The target was a DUF5678 domain-containing protein from the Asgard group of archaea, and the sequence used may represent just one domain of it. Its site centred on a strand flanked by helices, and the binder was a 71-residue miniprotein.

Target sequence: MSVLIKNVKKELYARFKAKAAMKGLKLSEAFEEAMIKWINEDSPQTEEDKERALNNATLRRIRAELIKEHENEWVVISSGKLIGIYTDRERAIKAIRENNLEGKCNIVTPVKPLRRKVSIRYRRKE

Starting binder: SNEDENLSEEEILELVEIAKELLKNEGVDIYYSKDNKAVVFERRGDEGGPIYVKMMKPSKFKEFLEKKLSQ

Folding the sequences together gives this model.
Amino acid sequence: MSVLIKNVKKELYARFKAKAAMKGLKLSEAFEEAMIKWINEDSPQTEEDKERALNNATLRRIRAELIKEHENEWVVISSGKLIGIYTDRERAIKAIRENNLEGKCNIVTPVKPLRRKVSIRYRRKE
Amino acid sequence: SNEDENLSEEEILELVEIAKELLKNEGVDIYYSKDNKAVVFERRGDEGGPIYVKMMKPSKFKEFLEKKLSQ
């Protein structure tokens, strides 16, 4: 199928073509990829990706304080907001129901230090 | 809801087993929580990282499975 699109901004089209070349795509393939992404915007999968990004951002922002104040407790984050801090996993899972968070992609995580990457390096006696 | 009350625990557990097989390569743990009367989907990140949790009432879980099986 062939189409003609007029009045596209020159700089924008040049950038689009450059990106297609960098990805090794024919221009038609790049247009198809872009159209698929645009059509699928706000799909259930895309919404979960947005939820995860919001929740991860909140966790990163508050983690240092959580580790200082609530080590080994359980935190629930939903829609980018801290819902609560709980003494055990079962209470954290129950909080999803109690706060009407069914159908959402929630973080439920114990508060632990970020020792994994650094601990691996320092645990080796070299 | 009345639809959730119409599903027996045995029926829900059968649906959970179907979902486990259908999604076995998705890296998700699926179980029924009796205390919460809900099916729980858990996806783990790296060790010590966050757990991603989605919870569905049994009627919504059945709808979800029916859609998956019809695709």

The target's strand ran from N106 to P110, preceded by a loop from E102 to C105. One helical flank presented E48, R52, N56 and L59, and the other R89, I93, I96 and R97. The binder's third strand, including I51 to M55, paired with the target's strand and loop through backbone hydrogen bonds. All structures and effects on binding described here were computed, not measured.

The first design carried N36→L, in a binder loop where the asparagine hydrogen-bonded to the target's R97. It was a poorer predicted binder than the start, which remained the running best. The leucine rested against the target's K94, and binder V53 lost touch with I93. A hydrocarbon side chain cannot accept a hydrogen bond from arginine, and the new contact apparently did not make up for that.

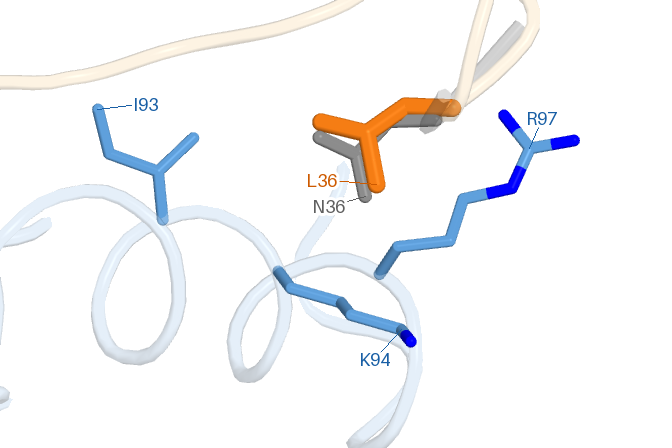
N36→L near the target's I93, K94 and R97, with the old side chain gray, the new one orange and target residues blue. The close-ups each come from a single predicted structure, whose polar contacts are dashed; the text follows the consensus of the predictions, so the two can differ.

Next came P50→W + Y52→L + M55→Y. The proline had lain against the target's L59 and I107, and the tyrosine against R52, C105 and I107, with a hydrogen bond to N56. The methionine had touched I96, R97 and E102 while its backbone bonded to G103. Predicted binding was far weaker, and the edits were dropped. The model could not place this binder reliably, so there were no new contacts to read and no way to apportion blame.

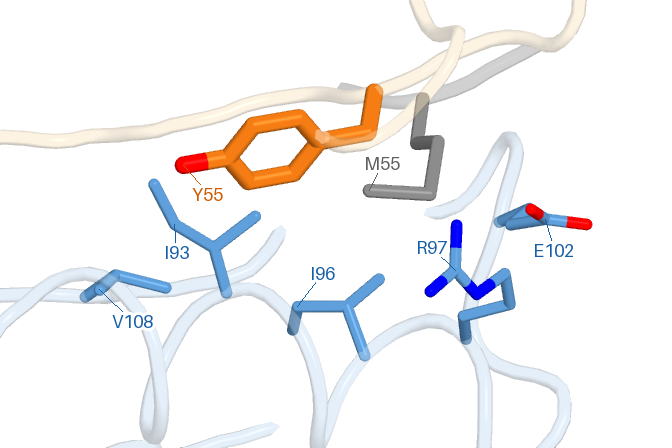
M55→Y with the target's I93, I96, R97, E102 and V108.

In N2→P + E14→R + I51→N, the first two positions lay in binder helices with no lasting target contact, while I51 paired through its backbone with the target's V108. This design was more likely to bind, by the model, and became the running best. N51 kept the pairing, touched the target's T109 and made a backbone hydrogen bond to it, although binder V53 lost I93. P2 and R14 stayed clear of the target. Extending the strand contacts could explain the gain, but none of these edits was tested alone.

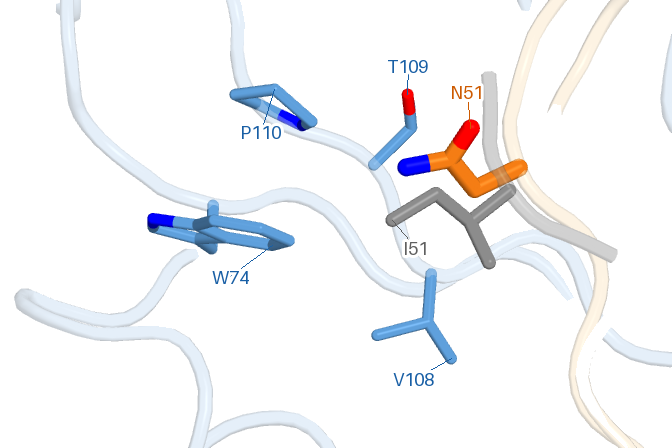
I51→N beside the target's W74, V108, T109 and P110.

G49→E changed a binder loop glycine that had no steady contact with the target. The result was a better predicted binder, and the edit was carried forward. The glutamate found no regular partner either, so contacts did not explain it. Replacing glycine may have restrained the loop, or a negative charge may have suited this arginine-rich site.

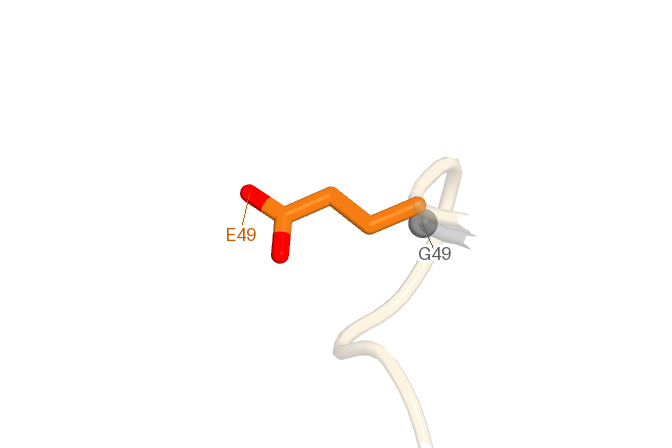
G49→E, with no target residue near enough to be drawn.

In the same binder loop, E47→S replaced a glutamate that only grazed the target's R115 and R116. Predicted binding was weaker, and E47 stayed. The serine made no lasting contact, binder N51 lost its backbone bond to T109, and binder K54 came away from the target's K104. Even a loosely held acid may have contributed through attraction to the arginines.

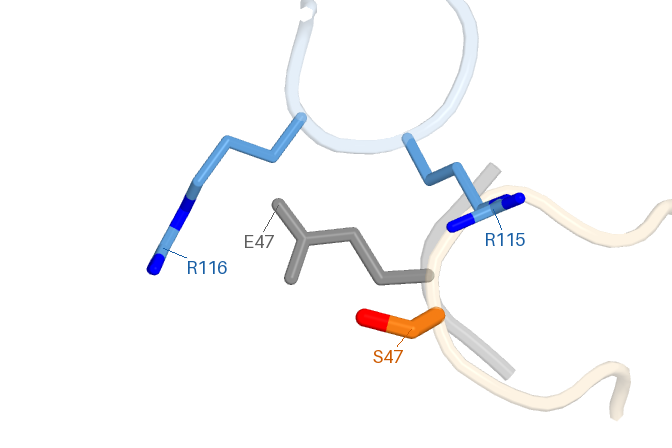
E47→S with the target's R115 and R116.

Y52→M addressed the middle of the binder's pairing strand. In the running best, this tyrosine nestled among the target's R52, C105, N106 and I107 and hydrogen-bonded to both N56 and the backbone of R52. The design was much less likely to bind, by the model, and was set aside. Methionine retained only C105. Binder V53 regained I93, but the N51 backbone bond to T109 and the K54 contact with K104 disappeared. A flexible chain evidently could not replace a broad ring whose hydroxyl tied the strand to the neighbouring target helix.

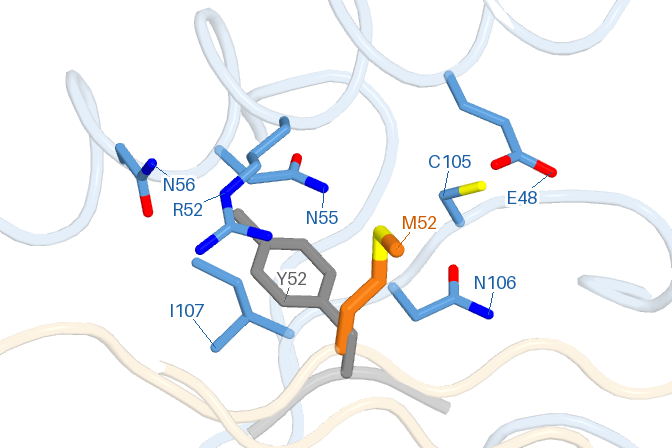
Y52→M among the target's R52, N56, C105, N106 and I107.

With P50→Y, the edit fell on the proline just before that strand, which sat against the target's L59, I107 and T109. This gave a far poorer predicted binder, so proline was retained. Tyrosine kept those neighbours and even added a hydrogen bond to N56. Elsewhere, however, binder Y31 lost its hydrogen bond to R89, N51 its backbone bond to T109, and M55 its contact with R97. The large ring, or the loss of proline's backbone constraint, probably shifted how the binder sat.

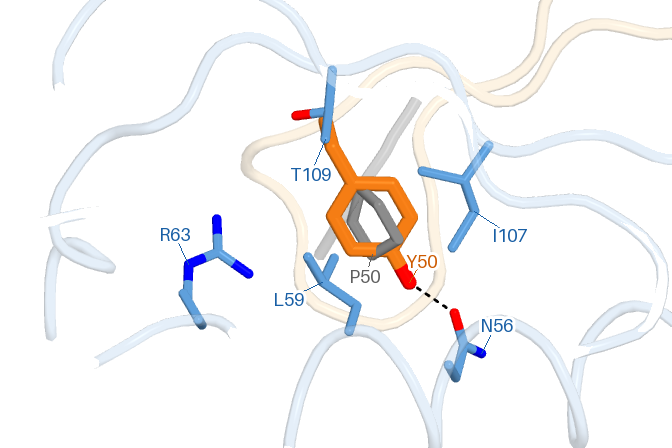
P50→Y with the target's N56, L59, R63, I107 and T109.

V40→L lengthened a side chain on the binder's second strand, where valine had made no consistent target contact. Predicted binding was stronger, and this design took over as the running best. Leucine reached the target's I93. The extra carbon seems to have bridged a gap, covering a hydrophobic helix residue without costing any other contact.

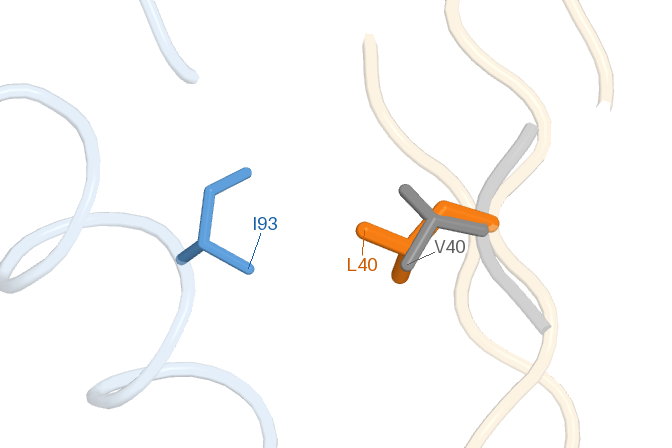
V40→L and the target's I93.

Farther along that binder strand, E42→R reversed the charge of a glutamate that formed a salt bridge with the target's R89. By the model, the design was less likely to bind, and it was not kept. The new arginine still lay against R89, but now brought positive charge next to positive charge. Trading attraction for repulsion was the likely cost.

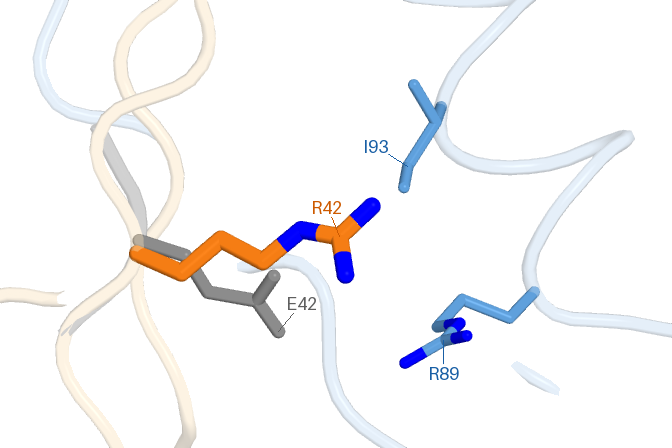
E42→R near the target's R89 and I93.

The following design combined Y31→W + D35→L + P50→Q. Y31, on the binder's first strand, had hydrogen-bonded to the target's R89, loop residue D35 had brushed R97, and P50 had its usual contacts with L59, I107 and T109. Predicted binding was much weaker, leaving the running best unchanged. Tryptophan only skimmed R89 and I93, and leucine did little more at E90 and R97. Glutamine kept the proline's neighbours and hydrogen-bonded to T109, but binder N51 lost its hold on that threonine. Removing polar partners from the arginines and disturbing the strand entrance could both have mattered.

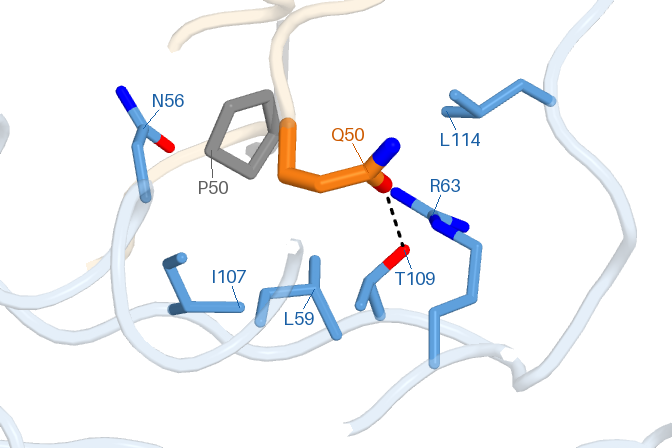
P50→Q with the target's N56, L59, R63, I107 and T109.

L40→I + P50→Q + K54→N altered the leucine touching the target's I93, the same proline, and a strand lysine that formed a salt bridge with the target's E48 while lying along G103 and K104. The combination was a much poorer predicted binder and was discarded. Isoleucine scarcely reached I93, and glutamine bonded to N56 but left the proline's patch. Asparagine hydrogen-bonded to the backbone of G103 and K104, with no salt bridge. Binder N51 also let go of T109, and Y52 lost its bond to the target's R52 backbone. Each edit gave something up, so none could be singled out.

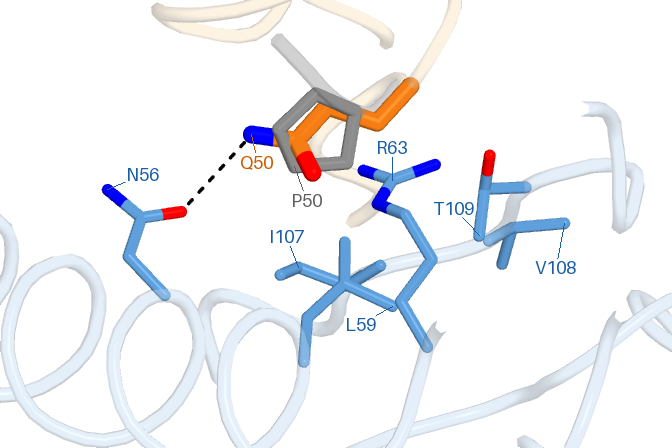
P50→Q beside the target's N56, L59, I107, V108 and T109.

K57→F lay in the binder loop after the pairing strand, where lysine had only a glancing contact with the target's E102. Predicted binding was essentially unchanged, and the running best kept its lysine. The ring settled against R97 and E102, while binder N36 switched to bonding R97 through its backbone. Covering these charged, probably exposed side chains seems to have offered little net benefit.

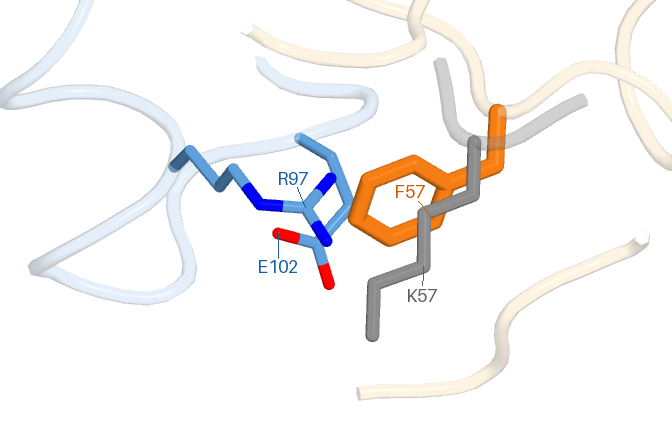
K57→F with the target's R97 and E102.

P50→L put a purely aliphatic side chain in place of the proline on the target's L59, I107 and T109. The model made this design far less likely to bind, and it went no further. Leucine touched L59 and T109 but missed I107. Binder N51 again lost T109, and Y52 its bond to the target's R52 backbone. Hydrophobicity alone was apparently insufficient, which suggested that proline's compact, rigid shape positioned the strand.

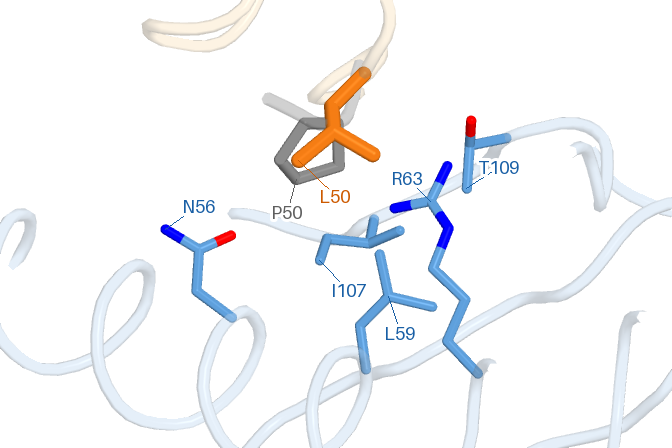
P50→L among the target's N56, L59, R63, I107 and T109.

Another design carried N51→Y + V53→Q + M55→Y, all along one face of the binder's pairing strand. N51 had engaged the target's V108 and T109. V53 had sat against I96 and V108 with its backbone bonded to N106, and M55 had contacted I96, R97, E102 and G103. Predicted binding was far weaker, and the edits were rejected. No dependable arrangement of the complex emerged. A polar group on a hydrophobic patch, or crowding by the rings, might have disrupted the pairing, but the effects could not be separated.

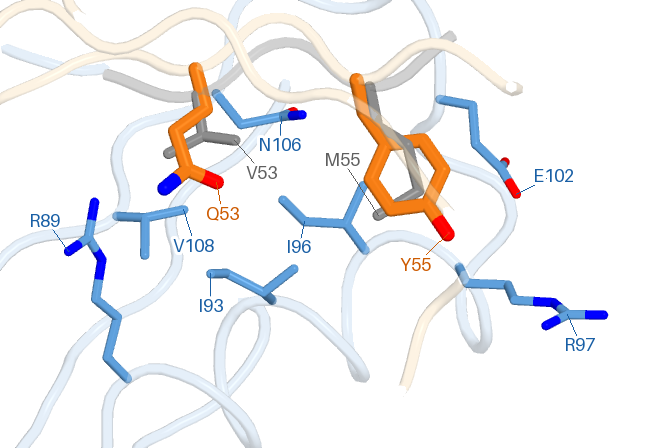
M55→Y and V53→Q with the target's I93, I96, R97, E102, N106 and V108.

P50→Y was then tried on the running best that now included L40, with the proline still against the target's L59, I107 and T109. It was a poorer predicted binder, though by less than before, and proline stayed. Tyrosine again kept those contacts and bonded to N56, while binder N51 lost T109 and Y52 lost N106. Every replacement at position 50 that could be modelled had cost N51 its backbone bond to T109, consistent with proline setting up the strand.

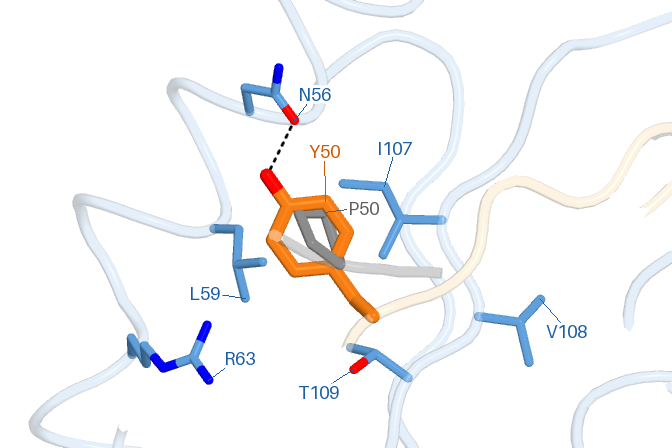
P50→Y near the target's N56, L59, I107, V108 and T109.

L40→E placed an acid where the binder's leucine had met the target's I93. This design was far less likely to bind, by the model, and leucine was kept. The glutamate formed a salt bridge with R89 instead, while binder M55 gained I93 and lost E102. R89 already had partners in binder Y31 and E42, so another probably added little compared with the cost of putting charge beside a hydrophobic patch.

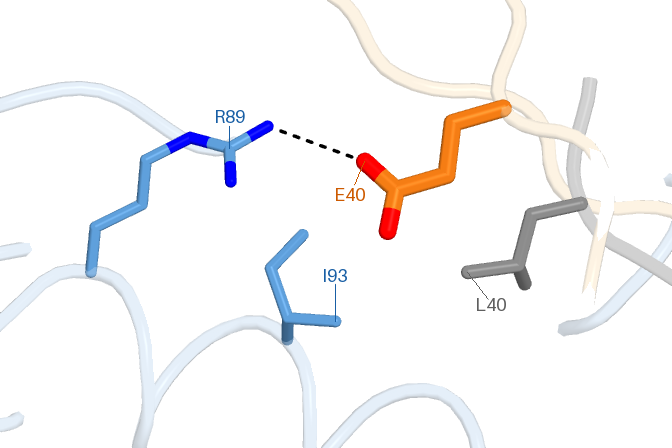
L40→E with the target's R89 and I93.

K54→H replaced the binder lysine that paired with the target's E48 and lay along G103 and K104. Predicted binding was weaker, and the edit was not adopted. Histidine touched G103 and hydrogen-bonded to the K104 backbone, but the salt bridge was gone. Being shorter and mostly uncharged, it was probably a poor partner for E48.

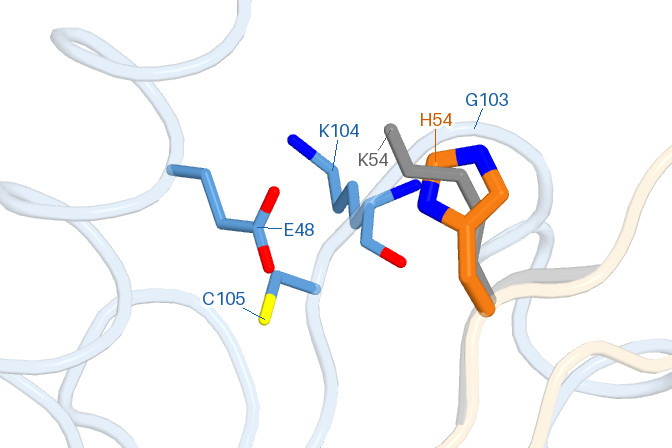
K54→H beside the target's E48, G103, K104 and C105.

The best design overall was therefore the one reached with V40→L, carrying N2→P + E14→R + V40→L + G49→E + I51→N. It was a far better predicted binder than the start, with a confidently modelled interface.

Final binder: SPEDENLSEEEILRLVEIAKELLKNEGVDIYYSKDNKAVLFERRGDEGEPNYVKMMKPSKFKEFLEKKLSQ

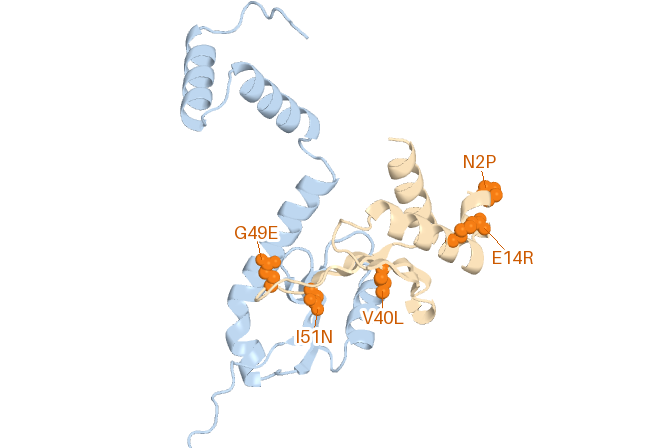
The final complex, with the target pale blue, the binder pale orange and side chains that differ from the start as orange spheres.

For this target, the predictions favored a binder strand paired along G103 to T109, entered through a proline at binder position 50. On that strand they favored tyrosine at 52, reaching the target's R52 and N56, and a long positive side chain at 54 for the target's E48. Hydrophobic V53 and M55 covered the target's I96 and N51 met T109, though these were only ever edited in combination.

Around the strand, the predictions favored leucine at binder position 40 to reach the target's I93, an acid at 42 for R89, and a hydrogen-bonding residue at 36 for R97. Y31 also bonded to R89, but was not tested alone. Glutamates at 47 and 49 were preferred despite little direct contact. The changes to avoid were replacing P50 or Y52, putting an acid beside I93, facing R89 with positive charge, and accepting a new side-chain contact at the expense of the strand's backbone bonds.